A tyrosine near the C-terminus of A-type ATP synthase subunit C (atpC) from Archaeoglobus fulgidus marks the site considered here. It shares a helix with a tryptophan and a valine, forming a nonpolar patch on an otherwise highly charged surface.

The target sequence is: MITMIYKGNRAAWAYIVARTKVMKSRLLKPEDFRKLLNMEFDEIVRYIGETEYKKEIDELGYKFTGPRLLDHALYANLARTYRKLIEVSFGASKFLIMKYLEKWDVWNIINIIRGKMANVQPEVVDDILVPAGERDMDFWKTLLVKDIEEIVKSFEGTPYYEPLSKIGSEDMSKIEDGLYKVYYRELLKLNPSDFAMKLFLDFIKMEIDIRNVKTLLRLKAEDATPDEIMECTIPGGYELTEEELRKLAAMPIDEMIKALEGYWFWNDVQIEGKEVAAVEIEFDKVWIKTISKRASNYPLSILPVLQYIVLKKVEVDNLRVLGWGKYYGLPSEEIERQMVIL

The starting binder, a nanobody, is: QVQLQESGGGLVQAGGSLRLSCTTSGFTFSSYAFSWFRQAPGEEREFVGAISRSGGSTYYADSVKGRFTISRDNAKNTFYLQMNSLKTEDTAVYYCAAKYTYRWYLSPTEYDYWGQGTQVTVSS

Computed backbone of the complex, before any changes:
């Protein structure tokens, strides 16, 4: 009889951290992005075809062209990388990695439904699917040919059914918020039974804070009411509790921004003279700096693994912005403003 | 309650001009980036151009650069596509789209809100 148990000791983490360190060494560096910003689209594809993305570029290069080749290769590589991380993990590390990566089911649901609503060809939606959560690629491909009612029925008996059942009666943005609320609520049900679980849950709560401060700033800039703001935020933040969010939401925006200076995520963030999108990128940079520092402070824990998972996604996002921008001829400085490079 | 509605499409001769409008409601216009897309029969929806939230930056696909101009009027909650020197290959259904963050505004799957589309037909 094989018993699966959680193991939170330092020796159990050494293996997955070592594997993750090798994977992290293959991430593109800031100098790689400086080179890429000076390239045309075809040169970018050739450049990344000599990197970690070689397998996907080689396999897809004669089937697809343009931004679709890039999208498909980037997201296929992301999925393969995340599945490899699960494959080489065991015990507590595997459990937490799988729980965290369940967000990719939410990603796939949202993009399939958005594609249906915008009458986007299923093949284009397929380019960006990431089968790294609970469900496999066969499941997602089946959903691509179903109508919205059939898609919703496919989630009966899951916590995701409730927000999905409101399609047609609620804005799609509220459906998306509801899906992420379910994802985070299920994660926050995990009991902080040992130090490894506490590190994971603190990471989740800090991630919620980053998401919520962006929501707060966006909706205050839109003159949303405090009740409307609270509807769009995720419960369970690290410092941005529901009580703190309600107080902030009730303030005039200038007073609120000054109050935000007292929170963990407000480390040299400058809002004055910046568009909201640029401020959101600043919080993404703060998040990456924070998770990197915490991973350094707890090097034999889940934190180096979670750091890698986040950094890999950031790399994919940067390459995607770069490729789409270059393909359509956007100025390089505008493309760079949308990237998160540290 | 968010709505985007295109208008101004129609039939025009090659070399002519059209101005498309996208009227918006149900969100704070100044907080969103806007894009025009187009889709010819049997083809994928393609990016035409975008305007930043502030209106200070505009971006265009190479195929329309120098011929098309995007602008916005925050007082009217409307943004525009001025199309000059039209070619037969510009024939398509034109869609306006909006998203909160402009980081991903080039792929159709990244847009939060879409209009119904307006037909532009350029005859030779």
């Amino acid at each position: 009889m094989i018993t699966m148990i959680y193991k939170g000791n330092r020796a159990a983490w050494a293996y997955i951290v070592a594997r993750t360190k090798v994977m992290k060494s293959r991430l593109l560096k800031p100098e790689d992005f400086r080179k890429l910003l000076n390239m045309e689209f075809d040169e970018i594809v050739r450049y990344i075809g000599e990197t970690e993305y070689k397998k996907e570029i080689d396999e897809l290069g004669y089937k697809f062209t343009g931004p679709r080749l890039l999208d498909h290769a980037l997201y296929a590589n992301l999925a393969r990388t995340y599945r490899k991380l699960i494959e080489v993990s065991f015990g507590a590390s595997k459990f937490l990695i799988m729980k965290y990566l369940e967000k990719w089911d939410v990603w796939n649901i949202i993009n399939i439904i958005r594609g249906k609503m915008a009458n986007v060809q299923p093949e284009v939606v397929d380019d960006i699917l990431v089968p790294a959560g609970e469900r496999d690629m066969d499941f997602w491909k089946t959903l691509l040919v179903k109508d919205i009612e059939e898609i919703v029925k496919s989630f009966e008996g899951t916590p995701y059914y409730e927000p999905l059942s409101k399609i047609g009666s609620e804005d799609m943005s509220k459906i998306e918020d509801g899906l992420y609320k379910v994802y985070y609520r299920e994660l926050l049900k995990l009991n902080p039974s040992d130090f490894a679980m506490k590190l994971f849950l603190d990471f989740i709560k800090m991630e919620i804070d980053i998401r919520n401060v962006k929501t707060l700033l966006r909706l205050k800039a839109e003159d949303a009411t405090p009740d409307e703001i609270m509807e769009c935020t995720i419960p369970g933040g690290y410092e941005l509790t529901e009580e703190e969010l309600r107080k902030l939401a009730a303030m005039p925006i200038d007073e609120m921004i000054k109050a935000l200076e007292g929170y963990w995520f407000w480390n040299d963030v400058q809002i004055e003279g910046k568009e909201v999108a640029a401020v959101e990128i600043e919080f993404d940079k703060v998040w990456i700096k924070t998770i990197s520092k915490r991973a350094s402070n707890y090097p034999l824990s889940i934190l180096p693994v979670l750091q890698y998972i986040v950094l890999k996604k950031v790399e994919v996002d940067n390459l995607r912005v770069l490729g789409w921008g270059k393909y359509y001829g956007l100025p390089s400085e505008e493309i760079e403003r949308q990237m998160v490079i540290l | 309650q968010v709505q985007l509605q295109e208008s101004g499409g129609g039939l025009v001769q090659a070399g002519g001009s059209l101005r498309l409008s996208c009227t918006t409601s149900g969100f704070t216009f100044s907080s969103y980036a806007f894009s025009w897309f187009r889709q010819a029969p049997g083809e994928e929806r393609e990016f035409v151009g975008a305007i930043s939230r502030s209106g200070g930056s505009t971006y265009y696909a190479d195929s329309v650069k120098g011929r098309f101009t995007i602008s916005r009027d925050n007082a009217k909650n409307t943004f525009y596509l001025q199309m000059n020197s039209l070619k037969t290959e510009d024939t398509a259904v034109y869609y306006c789209a909006a998203k909160y963050t402009y980081r991903w505004y080039l792929s159709p799957t990244e847009y939060d809100y879409w209009g119904q589309g307006t037909q532009v037909t350029v005859s030779s």

None of these binders has been made or assayed, and all structures and outcomes are predictions. Numbering runs sequentially along each chain and follows no antibody scheme.

At the outset, that tyrosine, target Y328, lies against binder framework residue F47. CDR3 covers target W324 and forms salt bridges with R114, D284 and R320, while CDR1 meets target E222 and CDR2 reaches E275 and E334. Each mutant derives from the best design so far, called the template.

Modelling indicates that Y105L with L106T, in CDR3, leaves the strength of the interface intact. Y105 has no stable partner, whereas leucine nestles among target V321, Y328, L330 and I335. Residue 106 trades contact with target W324 for hydrogen bonds to R320 and Y328. The binder shifts and loses contacts elsewhere, perhaps cancelling these gains, and the template stands.

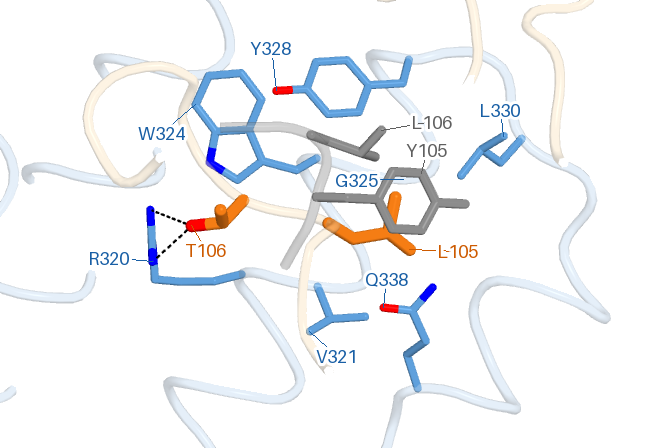
Y105L and L106T near target V321, W324 and Y328, with old side chains gray, new ones orange and target residues blue. Throughout, dashed lines are the polar contacts of just the one model drawn; some don't hold up in repeat predictions, and the text doesn't count them.

For Y32N, S54K and Y102E together, predicted binding goes down slightly. Residue 32 loses a faint contact with target E222, residue 54 its hydrogen bond to E275, and residue 102 most of its contact with A277. A glutamate near target E280 may be unwelcome, but the pose also moves, and no single edit can be blamed. None is kept.

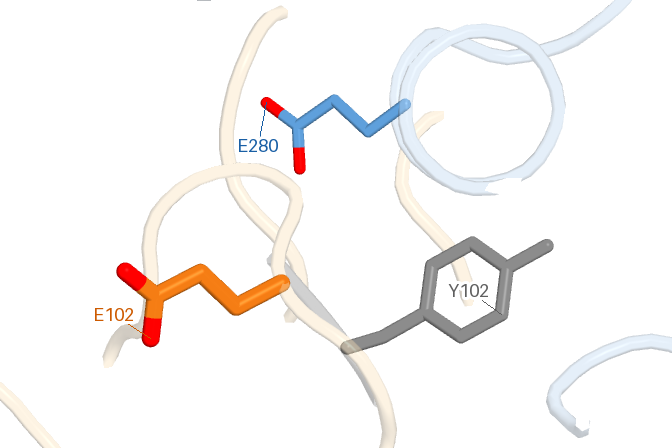
Y102E beside target E280, with the old binder laid onto the new pose.

Incorporating F27R and R53S is expected to boost affinity greatly. In CDR1, an unengaged phenylalanine becomes an arginine that forms salt bridges with target D171 and E222. In CDR2, serine hydrogen-bonds to target E275, which the longer arginine only grazed. Binder T28 also gains hydrogen bonds to target E222 and D223. Charge complementarity is a plausible cause, although the edits are not tested apart. This mutant becomes the template.

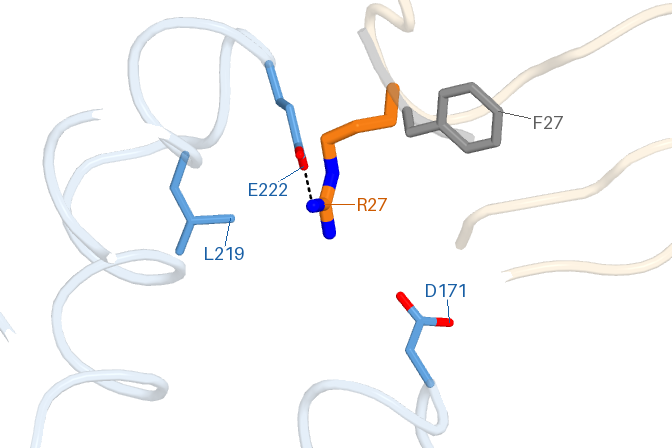
F27R with target D171, L219 and E222.

Consider T28K, S53N, Y59L and R103M. Relative to the template, computed affinity is neither raised nor lowered. M103 exchanges the arginine's hydrogen bonds for nonpolar contact around target V321 and W324, L59 moves from target L330 and P331 to Y328, and N53 preserves the bond to E275. However, K28 gives up the threonine's hydrogen bonds, and framework contacts lapse as the pose shifts. Gains and losses appear to balance, and the template stays.

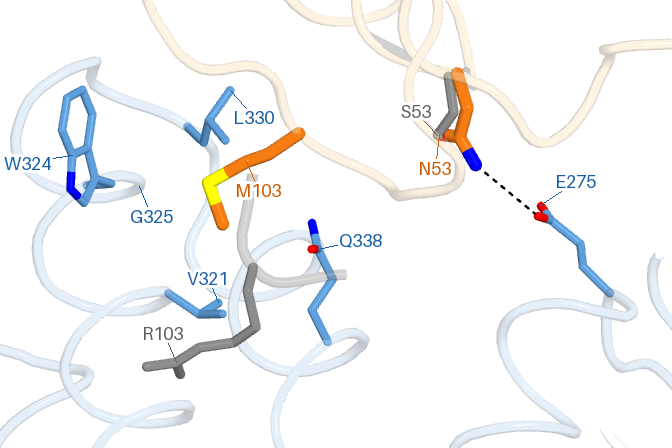
R103M and S53N with target E275, V321 and W324, the old binder laid onto the new pose.

With T28H, L106T, S107L and Y111Q, the modelled association seems to hold. H28 keeps the main-chain hydrogen bond to target E222, and residues 106 and 107 still lie against target W324. Q111 adds a backbone hydrogen bond to target R114, while binder E44 loses its salt bridge to target R68. The new residues largely repeat the work of the old and are not retained.

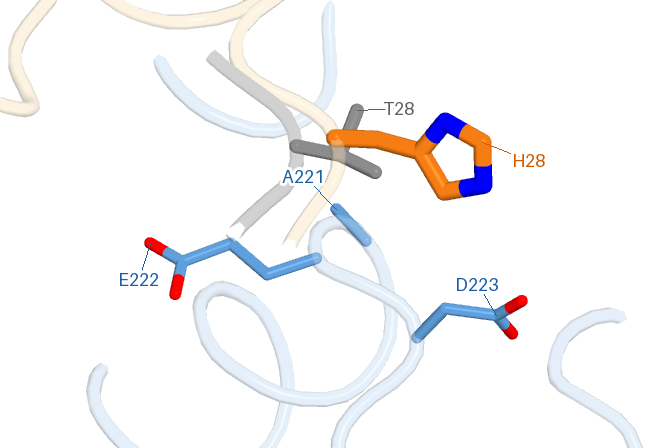
T28H beside target A221, E222 and D223.

The model indicates that S57R weakens the interface. The CDR2 serine has no lasting contact; arginine pairs with target E334 but also approaches target R337. Repulsion, or the cost of immobilizing a long side chain, may outweigh the new salt bridge. The template is unchanged.

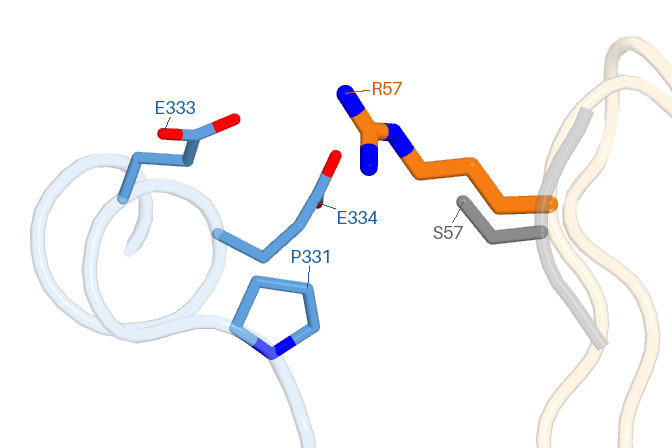
S57R near target P331, E333 and E334.

For S57R combined with Y105L, L106V and T109I, predicted binding goes up. In the template, Y105 hydrogen-bonds to target D317 and rests on R320 and V321; leucine instead occupies the largely nonpolar pocket of target V321, G325, Y328, L330, I335 and Q338. V106 replaces the leucine's packing with a backbone hydrogen bond to target Y328, and I109 extends the threonine's contact with target I128 to V124 and V125. R57 now pairs with target E275 as well as E334, though binder T28 loses its hydrogen bonds. Since S57R alone is unfavorable, the CDR3 edits as a group seem to make the difference. All four are carried forward.

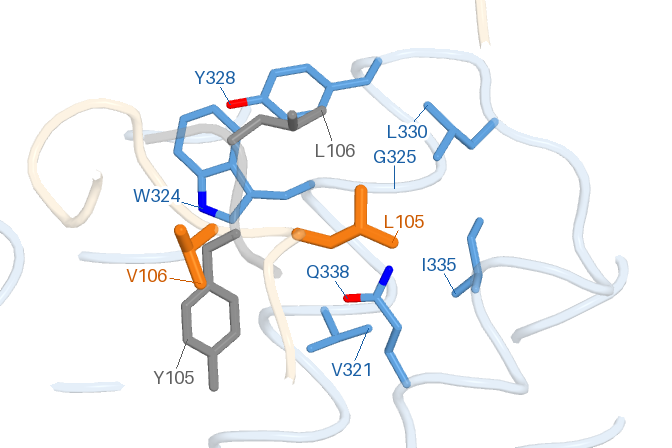
Y105L and L106V among target V321, W324, Y328, L330 and I335.

Consider L105F. Predicted affinity is about level with that of the template, which keeps its leucine. The ring fills the same pocket and reaches target W324, but contact with I335 and a backbone hydrogen bond to Q338 disappear. The pocket apparently accepts either hydrophobic shape.

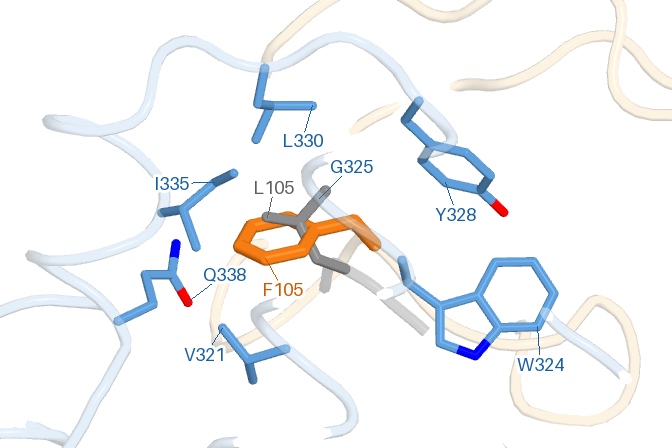
L105F with target W324, Y328, I335 and Q338.

Incorporating S53H and V106T is not expected to alter affinity. Histidine hydrogen-bonds to target E275, which serine now scarcely reaches, while binder R57 loses its salt bridge to that glutamate, so one partner may simply replace another. T106 retains the backbone bond to target Y328. Neither edit is adopted.

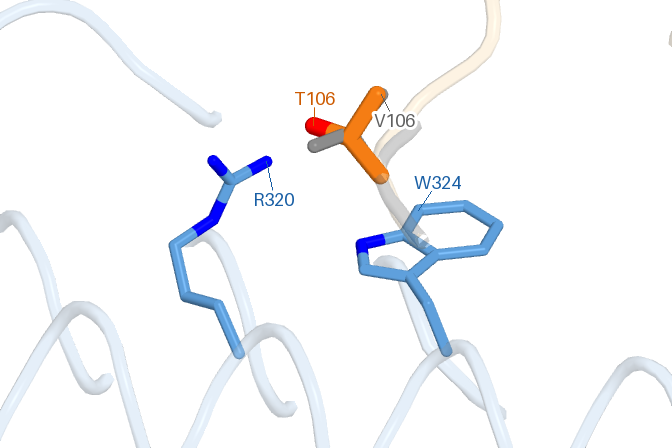
V106T beside target R320 and W324.

With T101V and V106T, the computed association seems to hold. Valine sits against target A277 much as the similarly shaped threonine does. The hydroxyl of T106 can account for a new hydrogen bond to target R320, but binder L105 and I109 each lose some nonpolar contact. The template remains.

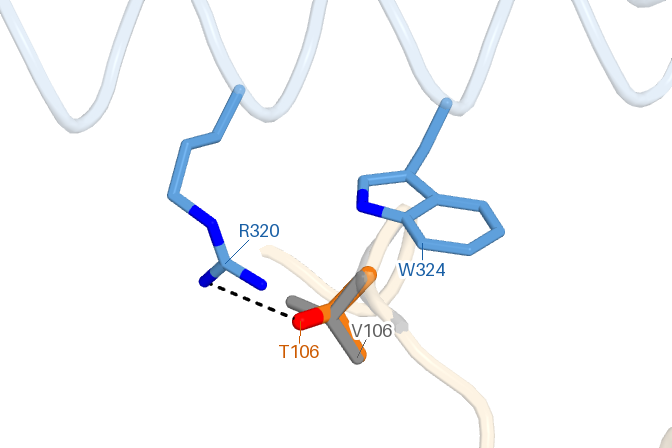
V106T, here accompanying T101V, with target R320 and W324.

Modelling suggests that S31R with S54Y weakens the interface severely. In the template, S31 lies just within reach of target R218, A221 and E222, and S54 hydrogen-bonds to target E275. The mutant cannot be placed reliably, so its contacts offer no explanation. Bulky side chains may not fit at one or both positions, and the pair is discarded.

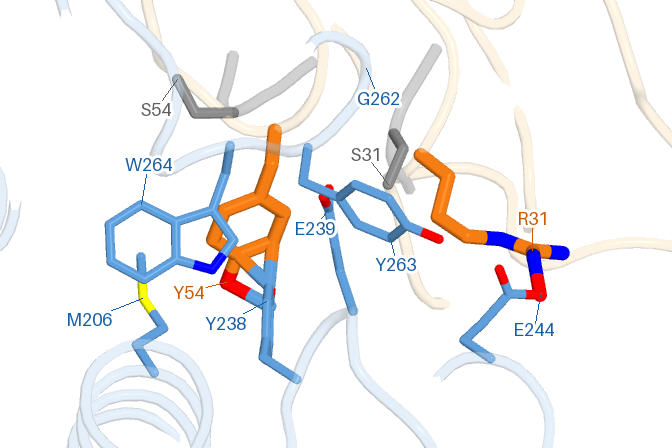
S31R and S54Y with target Y238, Y263 and W264, the old binder laid onto the new pose.

For S31T, L105F and I109V, predicted binding goes up. Threonine turns the serine's glancing approach to target E222 into close contact and a hydrogen bond. F105 again reaches target W324, and V109 keeps the isoleucine's partners while adding target N111. Because L105F alone is neutral, the gain probably requires at least one of the other edits. This mutant becomes the template.

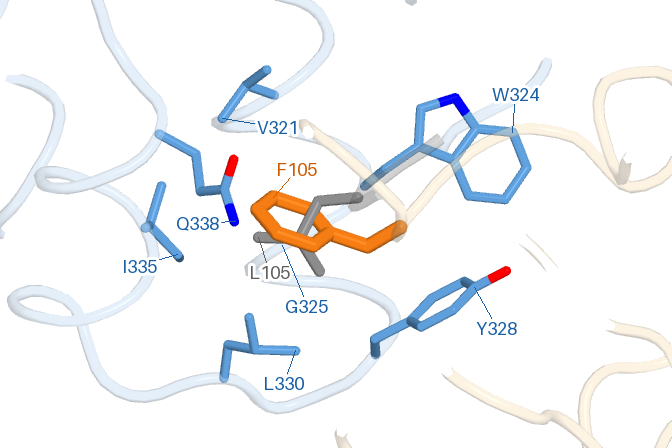
L105F, here accompanying S31T and I109V, among target V321, W324, Y328 and L330.

Incorporating F29L and T101V is predicted to leave affinity about the same. Neither residue at position 29 engages the target persistently. V101 preserves both the contact with target A277 and a backbone bond to Q338, suggesting that the threonine hydroxyl is dispensable. The template is kept.

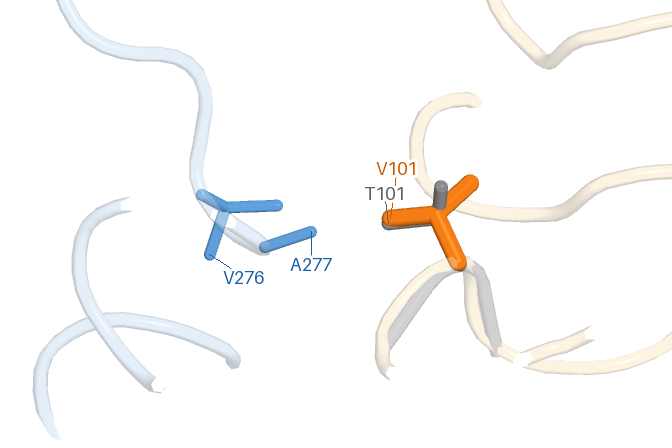
T101V beside target V276 and A277.

Consider Y102R. Relative to the template, modelled affinity is neither raised nor lowered. The tyrosine's hydrogen bond to target D284 becomes a salt bridge, and arginine also bonds to target Q338. Binder W104 and Y111, however, lose their hold on target Y328, which may offset the benefit. The edit is not taken up.

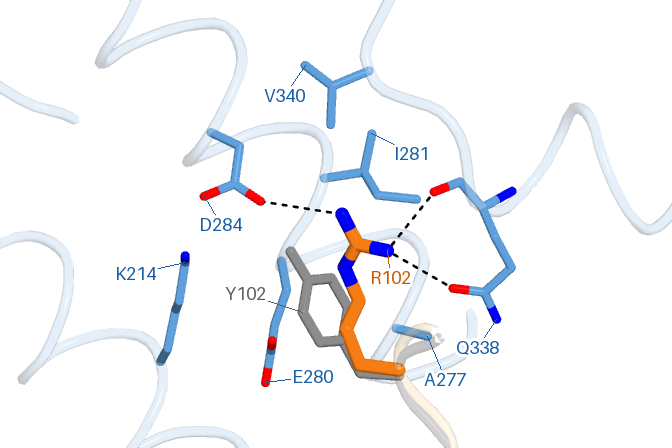
Y102R with target A277, I281, D284 and Q338.

The best design overall carries F27R, S31T, R53S, S57R, Y105F, L106V and T109V. Its interface is modelled with confidence, and it is predicted to bind far better than the starting nanobody.

Its sequence is: QVQLQESGGGLVQAGGSLRLSCTTSGRTFSTYAFSWFRQAPGEEREFVGAISSSGGRTYYADSVKGRFTISRDNAKNTFYLQMNSLKTEDTAVYYCAAKYTYRWFVSPVEYDYWGQGTQVTVSS

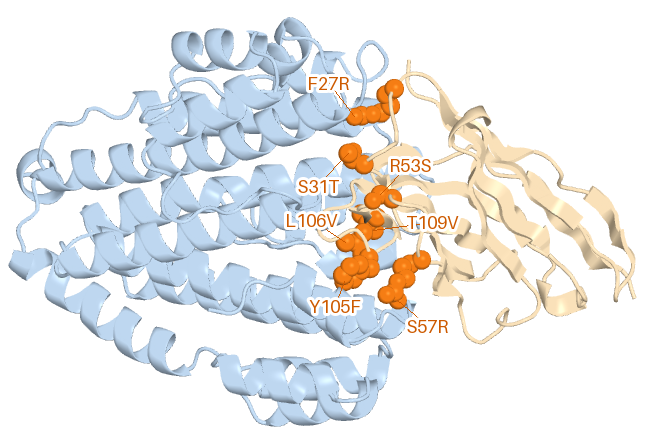
The final complex, with the target pale blue, the binder pale orange and side chains that differ from the start as orange spheres.

The predictions favor a binder with a nonpolar CDR3 center and polar partners around it. Position 105 suits leucine or phenylalanine in the pocket beside target Y328, and position 109 suits valine or isoleucine against target V124, V125 and I128. In CDR1, arginine at 27 and threonine at 31 complement target E222, while serine, asparagine and histidine all serve at 53 near target E275. Every improvement arises from combined edits, so these preferences are best applied together. The best design also retains binder Y100 against target E280, and salt bridges from binder R103, E110 and D112 to target D317, R320 and R114, respectively.

The predictions disfavor enlarging positions 31 and 54 together and introducing arginine at 57 on its own, close to target R337; more tentatively, they argue against an acid at 102. An added hydrogen bond or salt bridge often brings no predicted gain when contacts elsewhere are lost with it.